# Shaping a nanobody against an actinomycete monooxygenase

The target is an antibiotic biosynthesis monooxygenase from Actinomycetes, or possibly one domain of it. The site in question spans a helical stretch, a neighboring strand and nearby loops.

The target sequence: MPTVVATIWPKAEHRQAVVDVFRAVVPKVHEEDGCELYALHEADDRLVLVEQWTSGDALQAHLDGPTIVELNAGLNGRTERQADVVIMSPVPLGDPGKGVVVG

The binder is a 120-residue nanobody, a single antibody domain whose binding loops are called CDR1, CDR2 and CDR3.

Its starting sequence: EVQLVESGGGLVQPGGSLRLSCTTSTSLSNFYSLGWYRQAPGKQRELVASILGETITKYADSMKGRFTISRDNARNTVFLEMNNLTTEDTAVYYCNAKALYPRTPNSDYWGQGTQVTVSS

Predicted structure:
């Protein structure tokens, strides 16, 4: 069950436009098979997605799918740098409700 | 700008082994997927093996147990170790890397290919 953290660095003048792209795309991702969590977070200079997928195959289908095409088209020219995508496996520790990403 | 360069192909006898290498012009961490595909004459390109992220590997069923994909982040290199080769493994082998880039319409990068020929 892979967990993903993806970081996007919008150009300052495009930050709201990038959030608006996610406003359109996130509901579609939530309908994809195997999406357990797809949650956008905001910090001063970046946006961060925290994701949970049921399998590597589900994640691969998402990454190869039309919502990624739509996202890339909407973000084109609007970011400072290439998105950073970290694909991870959980290390379950302590309380199962607190020691893994829920999803 | 991103370049993938394959090496290590050649002629080998049935039952033999080869190690293919693919060196990228940029850090492997820039790619969410790294993999090997092959195309035999008259056939469609097919997946041989891939790595999603750092550790999630996938193999085509006919290659499982014979082939091993691995990556060396320090050398920006992806490997395919091929064992117990048969004439059916004769093909051009291509390195593939996939990235999420808002700047380009195509997130796939391909090498030029390296020929593997299995013949007695």
């Amino acid at each position: 069950m892979p967990t993903v953290v993806a970081t996007i660095w919008p150009k300052a003048e495009h930050r709201q436009a990038v959030v608006d792209v996610f406003r359109a795309v996130v509901p579609k991702v939530h309908e994809e098979d195997g999406c357990e969590l797809y949650a956008l977070h905001e910090a001063d200079d970046r946006l961060v997605l925290v994701e949970q997928w049921t399998s590597g195959d589900a994640l691969q289908a998402h990454l190869d799918g039309p919502t990624i095409v739509e996202l890339n088209a909407g973000l084109n020219g609007r970011t400072e740098r290439q998105a950073d995508v970290v694909i991870m496996s959980p290390v379950p520790l302590g309380d199962p409700g607190k020691g893994v990403v829920v999803g | 700008e991103v370049q993938l360069v394959e090496s290590g192909g050649g002629l080998v006898q049935p039952g033999g082994s080869l190690r293919l290498s693919c060196t990228t012009s940029t850090s492997l961490s820039n790619f969410y997927s790294l993999g090997w595909y092959r195309q035999a004459p008259g056939k469609q390109r097919e997946l041989v093996a891939s790595i999603l992220g750092e550790t999630i590997t996938k193999y085509a069923d006919s290659m499982k147990g014979r082939f091993t994909i691995s990556r060396d982040n320090a050398r920006n290199t992806v490997f395919l170790e091929m064992n117990n080769l048969t004439t059916e493994d004769t093909a051009v082998y291509y390195c593939n890397a996939k990235a999420l880039y808002p700047r380009t319409p195509n997130s796939d990068y391909w090498g030029q290919g390296t020929q593997v020929t299995v013949s007695s």

All structures and binding effects here are computed, and none is measured. Residues are numbered sequentially along each chain, not by an antibody scheme.

At the start, Tyr32 in CDR1 rests on target Leu63 and hydrogen-bonds to target Asp64. In CDR2, Leu52 lies against the target's Gly56, Leu59, Gln60 and Ile87, Ile56 meets target Pro2, and Lys58 forms a salt bridge with target Asp57. In CDR3, Tyr101 and Pro102 touch the target's Gln82 and Leu75, respectively.

Each round makes one swap in the parent sequence, the best binder so far.

## 1. Leu52 to Lys

Does swapping Leu52 to Lys in CDR2 improve affinity? No, predicted affinity drops sharply. Leucine fits against target Gly56, Leu59, Gln60 and Ile87, whereas the lysine variant finds no reliable binding position. A charge is probably costly to bury on this largely nonpolar patch.

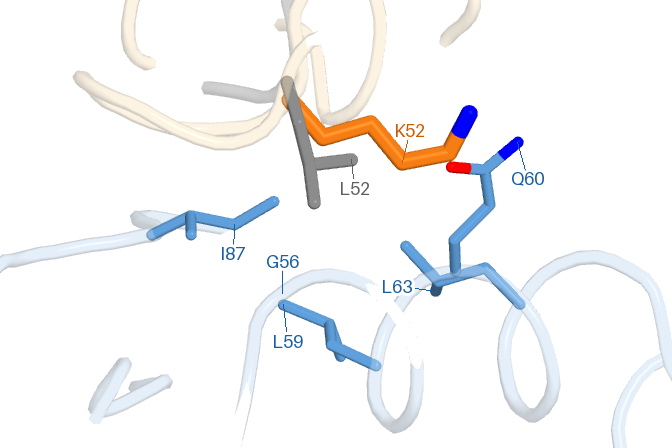
Binder Leu52 to Lys, with the old side chain gray, the new one orange, and target residues including Leu59, Gln60 and Ile87 blue. The close-ups each come from a single predicted structure, whose polar contacts are dashed; only those that persist from model to model count as bonds in the text.

## 2. Leu52 to Arg

Is Leu52 to Arg better, worse or a tie? Far worse, by prediction. Leucine's packing gives way to a complex too uncertain to read. Arginine is long and positive, so it likely pays a similar price for leaving water.

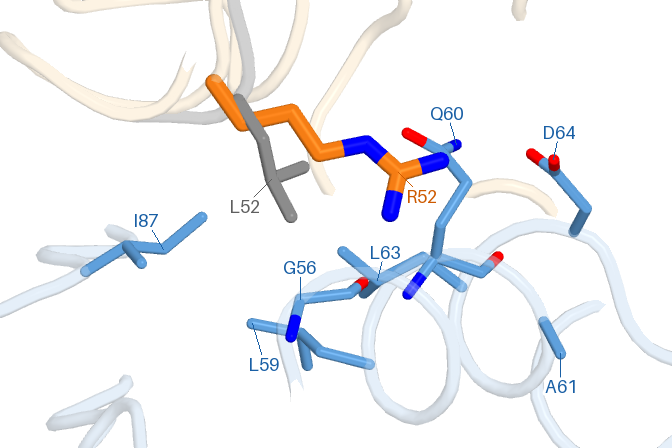
Leu52 to Arg, overlaid on the parent's pose near target Leu59, Gln60 and Leu63.

## 3. Leu100 to Glu

Does Leu100 to Glu in CDR3 gain or lose affinity? It is predicted to lose affinity. Leucine only grazes target Leu63, Ile68, Asn72, Gln82 and Val85, yet with glutamate the binder cannot be placed with confidence. Even a loose contact with these mostly oily neighbors may suit an acid poorly.

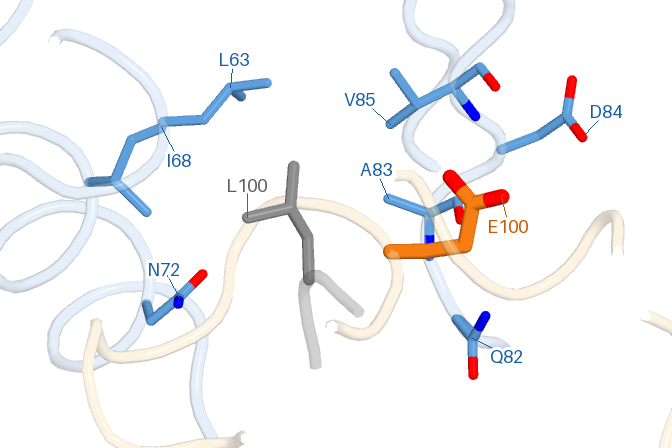
Leu100 to Glu, overlaid on the parent's pose near target Leu63, Ile68 and Val85.

## 4. Arg103 to His

Does Arg103 to His in CDR3 strengthen binding? No, computed affinity is about steady. Arginine brushes target Asn76, and histidine skims target Gly77 and Thr79 as well, while binder Pro102 picks up target Gln82. Such light contacts seem to matter little, and the parent sequence keeps arginine.

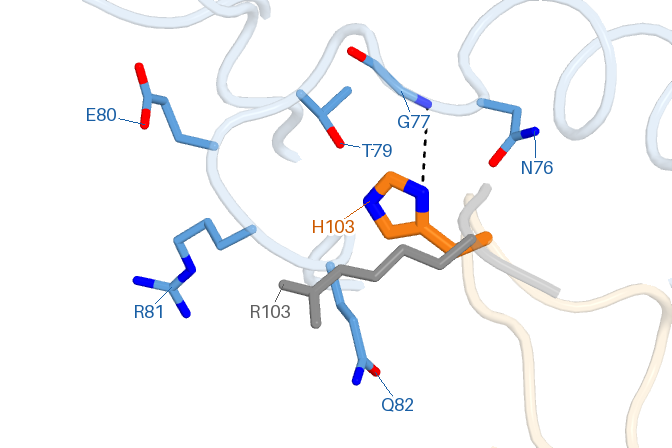
Arg103 to His beside target Asn76, Gly77 and Thr79.

## 5. Tyr101 to Phe

How does Tyr101 to Phe in CDR3 compare with the parent sequence? It is predicted to bind better. Tyrosine leans on target Gln82, but phenylalanine settles among the target's Ile8, Ile68, Leu71, Asn72, Leu75 and Ala83, with a backbone hydrogen bond to Asn72. Dropping the hydroxyl plausibly lets the ring enter this hydrophobic pocket.

Binder Arg103 now meets target Arg81 and hydrogen-bonds to the backbone of target Glu80, though it nears the like charge of target Lys11. Binder Tyr32 loses its hydrogen bond, and Leu52 leaves target Gly56. Phe101 is carried forward.

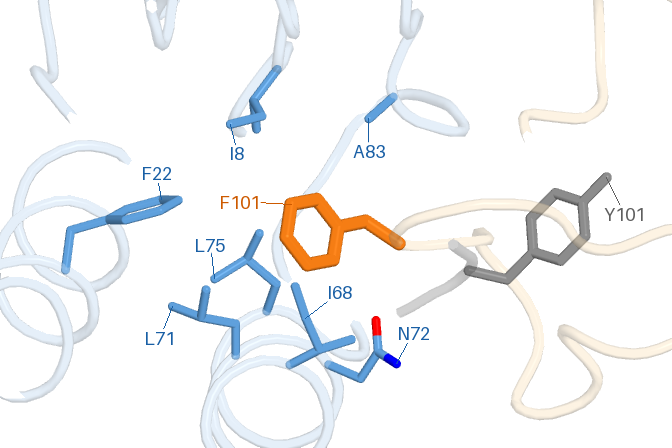
Tyr101 to Phe with target Ile8, Ile68, Leu71, Asn72 and Leu75.

## 6. Phe101 to Leu

Is affinity gained or lost with Phe101 to Leu? It is lost, in the prediction. Where the ring fills the pocket, leucine only brushes target Asn72, Gln82 and Ala83. The binder shifts, regaining its contacts with target Asp64 and Gly56 but losing others, including Asn30's backbone hydrogen bond to target Gln82. Being hydrophobic is apparently not enough without the ring's size and shape.

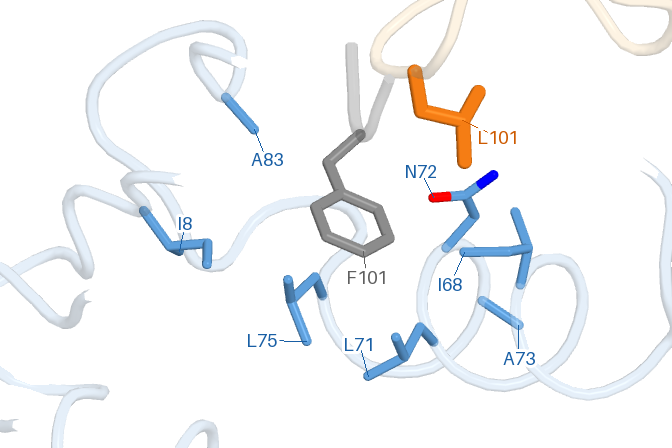
Phe101 to Leu with target Ile68, Asn72 and Ala83.

## 7. Leu52 to His

Does Leu52 to His improve affinity? No, modelled affinity falls steeply. In this parent, leucine sits against target Leu59, Gln60, Leu63 and Ile87, and histidine yields no dependable arrangement. A rigid, polar ring seems a poor match for that surface.

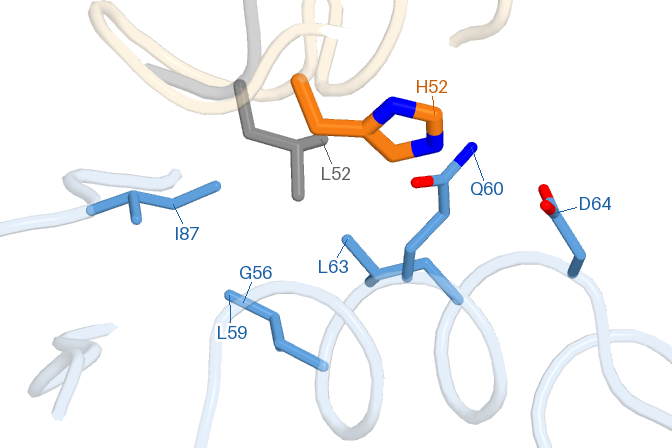
Leu52 to His near target Leu59, Gln60, Leu63 and Ile87.

## 8. Leu52 to Lys

With Phe101 in place, is Leu52 to Lys better, worse or level? The prediction is far worse. The leucine's contacts with the target helix and strand are replaced by no clear binding mode, suggesting that the CDR3 gain cannot offset a charge here.

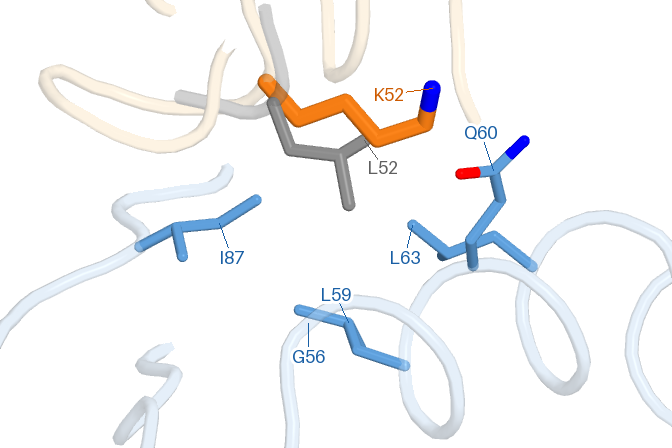
Leu52 to Lys near target Leu59, Gln60, Leu63 and Ile87.

## 9. Tyr32 to Phe

Does Tyr32 to Phe in CDR1 gain or lose affinity? It loses predicted affinity. Both rings lie on target Leu63 and Val85, and this parent lacks the hydrogen bond to target Asp64, so local contacts don't explain the drop. The cost may be indirect, since binder Phe101 loses target Ile68 and Arg103 moves off target Arg81.

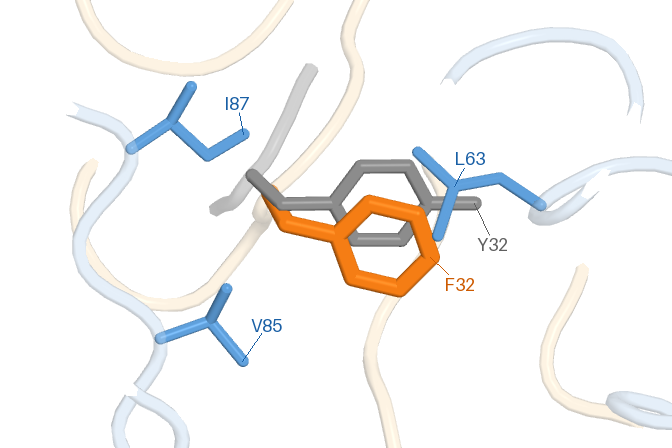
Tyr32 to Phe beside target Leu63, Val85 and Ile87.

## 10. Leu100 to Val

Does Leu100 to Val tighten binding? No, affinity is expected to drop. Leucine reaches target Ile68 and Val85; the shorter valine keeps Val85 and adds a backbone hydrogen bond to target Asn72. The binder also repositions, pulling Phe101 off target Ile8, Ile68 and Leu71, which may outweigh the new bond.

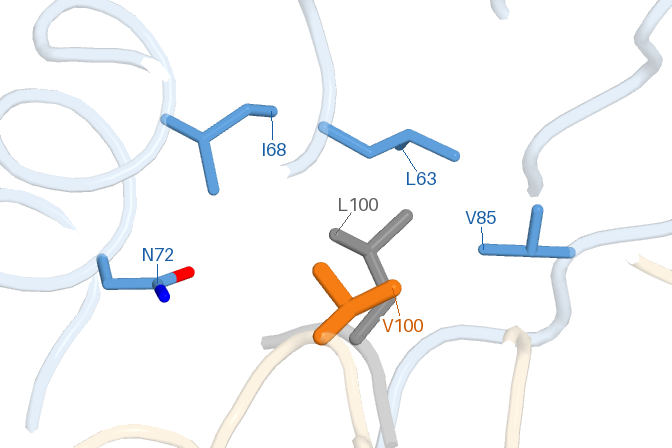
Leu100 to Val with target Ile68, Asn72 and Val85.

## 11. Ser33 to Leu

Is Ser33 to Leu in CDR1 better, worse or a tie? Better, by prediction. Serine makes no lasting contact, while leucine reaches target Gln60. Target Asp64 gains a hydrogen bond from binder Tyr32 and a salt bridge from binder Lys98, and Leu52 returns to target Gly56.

In exchange, Asn30, Leu100 and Phe101 give up target Gln82, Ile68 and Ile8, respectively. Fuller contact with the helix likely pays for that, and Leu33 joins the parent sequence.

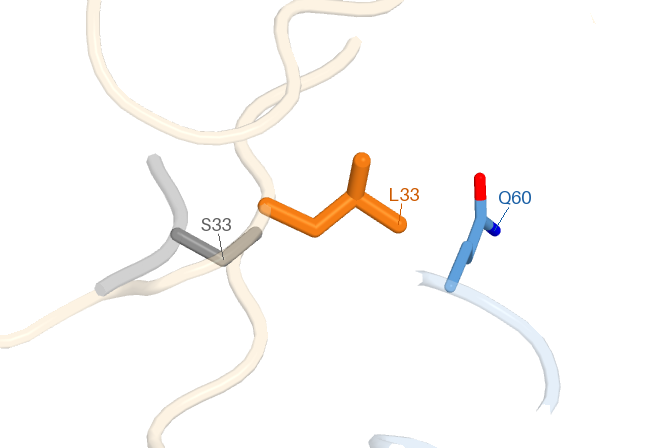
Ser33 to Leu beside target Gln60.

## 12. Leu100 to Val

With Leu33 present, does Leu100 to Val gain or lose affinity? It is computed to lose affinity. Both side chains touch target Val85, and Phe101 even adds a contact with target Asn72, so the contacts leave this loss unexplained.

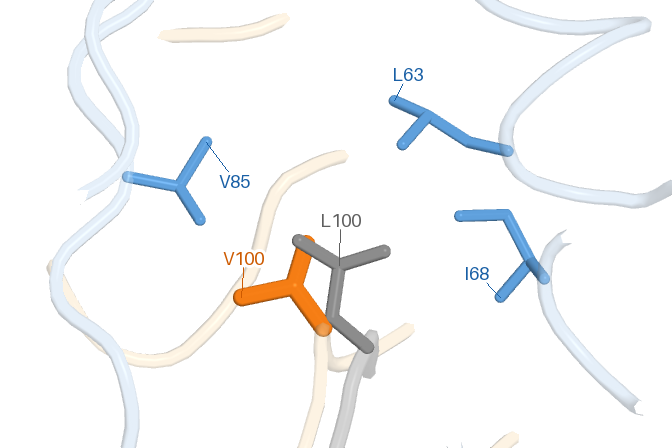
Leu100 to Val with target Leu63, Ile68 and Val85.

## 13. Leu52 to Ile

Does Leu52 to Ile improve affinity? No, predicted affinity holds roughly steady. Isoleucine keeps target Gln60 but trades Gly56, Leu59 and Ile87 for Leu63. The binder shifts: Ser29 hydrogen-bonds to target Asp84 and Val85, while Tyr32's hydrogen bond, Leu33's packing and Lys58's salt bridge disappear. Gains and losses appear to cancel, and leucine stays.

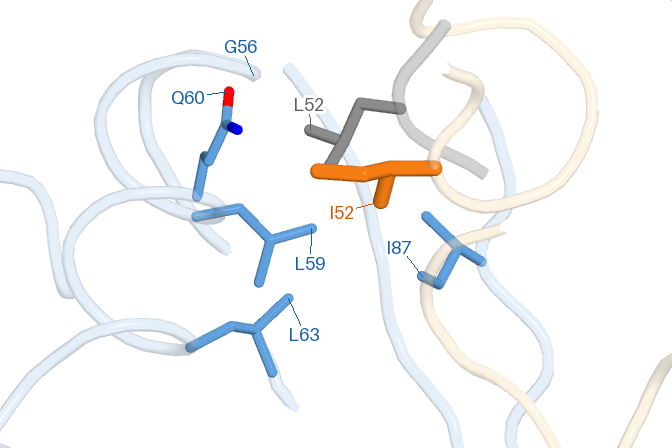
Leu52 to Ile near target Leu59, Gln60, Leu63 and Ile87.

## 14. Ile56 to Val

How does Ile56 to Val in CDR2 rate against the parent sequence? It is predicted to bind worse. Isoleucine rests on target Pro2, while valine, one carbon smaller, only grazes target Pro2, Gly56 and Ser89. A new hydrogen bond from binder Thr55 to target Ser89 seemingly cannot replace that packing.

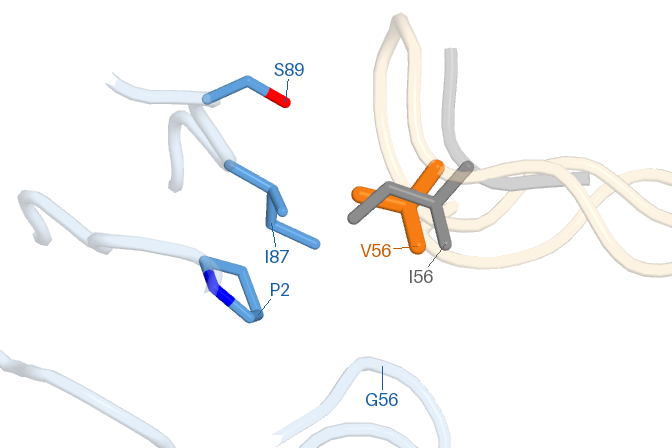
Binder Ile56 to Val near target Pro2, Gly56 and Ser89.

## 15. Tyr32 to Leu

Is affinity gained or lost with Tyr32 to Leu? A great deal is lost, in the prediction. Leucine keeps target Leu63 and adds Val85 and Ile87, but its side chain cannot hydrogen-bond to target Asp64. The binder moves, and Ile56 leaves target Pro2. Those losses probably dominate, even though Phe101 gains target Ile8, Phe22 and Asn72.

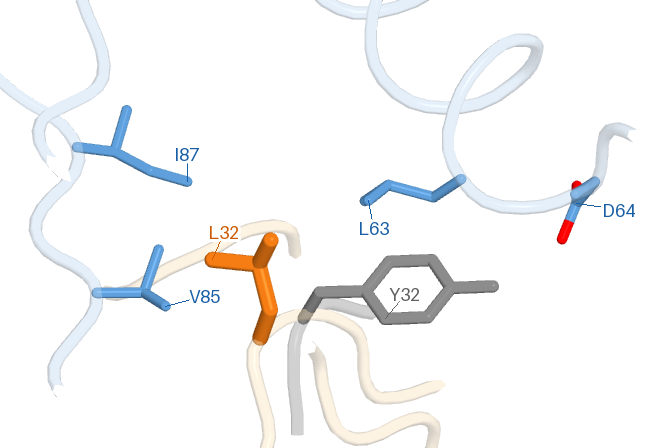
Tyr32 to Leu beside target Leu63, Asp64, Val85 and Ile87.

## 16. Leu52 to Lys

Alongside Leu33 and Phe101, does Leu52 to Lys raise affinity? No, computed affinity plunges. Leucine covers target Gly56, Leu59, Gln60 and Ile87, and lysine again leaves the binder without a convincing placement. The same result in different parents points to the patch itself disfavoring this charge.

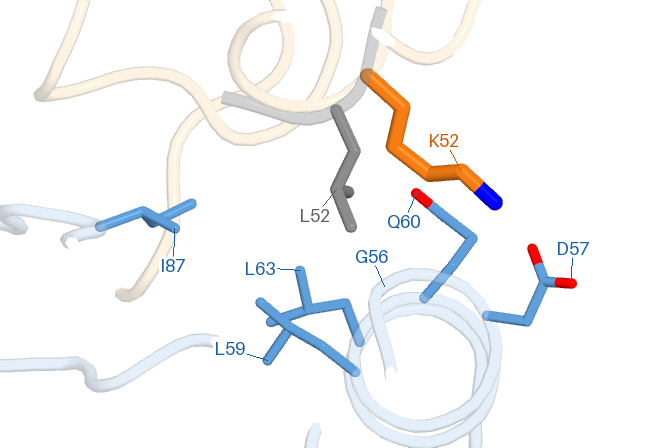
Leu52 to Lys near target Gly56, Leu59, Gln60 and Ile87.

## 17. Asp108 to Glu

Is Asp108 to Glu in CDR3 better, worse or level? The prediction is better. The swap keeps the negative charge and lengthens the side chain by one carbon. Neither residue makes sustained contact with the target, so the interface offers no explanation. Glu108 is carried forward.

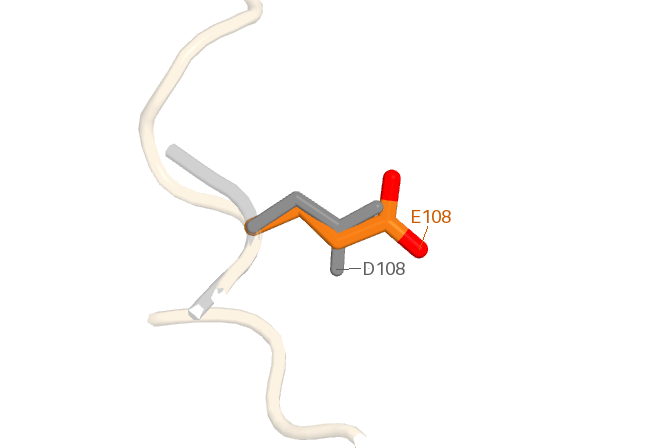
Asp108 to Glu, with no target residue close enough to draw.

## 18. Leu100 to Glu

Does Leu100 to Glu gain or lose affinity in this parent sequence? It is predicted to lose heavily. Leucine presses on target Val85, whereas glutamate only skims target Leu63, Ile68 and Val85. As in round 3, these nonpolar neighbors likely offer a carboxylate nothing in return for lost water.

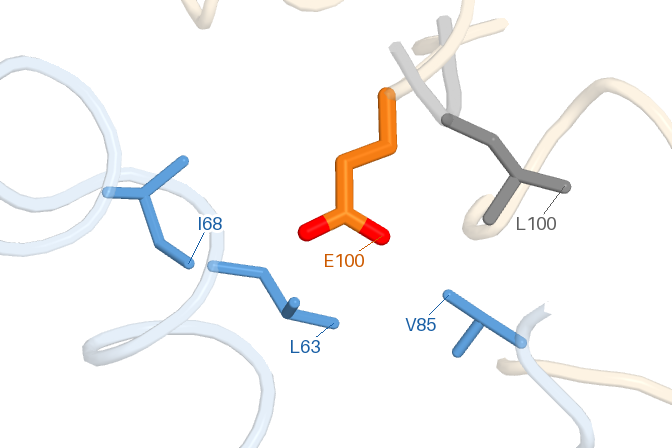
Leu100 to Glu with target Leu63, Ile68 and Val85.

## What this target wants

The best design combines Tyr101 to Phe, Ser33 to Leu and Asp108 to Glu. It is predicted to bind far better than the start, with moderate confidence in the modelled interface.

The final sequence: EVQLVESGGGLVQPGGSLRLSCTTSTSLSNFYLLGWYRQAPGKQRELVASILGETITKYADSMKGRFTISRDNARNTVFLEMNNLTTEDTAVYYCNAKALFPRTPNSEYWGQGTQVTVSS

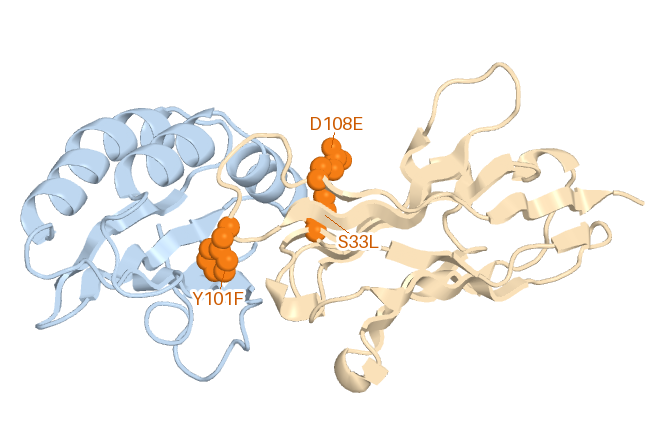
The final complex, with the target pale blue, the binder pale orange, and side chains that differ from the start as orange spheres.

Along the target's helix, the predictions favor a branched, nonpolar side chain at binder position 52, against target Gly56, Leu59 and Gln60. Leucine and isoleucine fare about equally. Binder Tyr32 offers a ring to target Leu63 and a hydroxyl to target Asp64, and leucine at 33 reaches target Gln60 where serine does not. Binder Lys58 and Lys98 pair with target Asp57 and Asp64, though no swap tests them. Nearby, isoleucine at binder position 56 is preferred for covering target Pro2.

In CDR3, the predictions favor Leu100 on target Val85 and a plain aromatic ring at 101. Phe101 ends up on target Gln82, Ala83 and Val85 rather than in the pocket of round 5, so its exact seat is less certain than the preference for phenylalanine. Binder Arg103 hydrogen-bonds to target Asn76, although histidine ties with it in the starting design. Glu108 is favored without a visible reason.

The swaps to avoid, by these predictions, are lysine, arginine or histidine at binder position 52, glutamate at 100, phenylalanine or especially leucine at 32, and smaller side chains at 56, 100 or 101.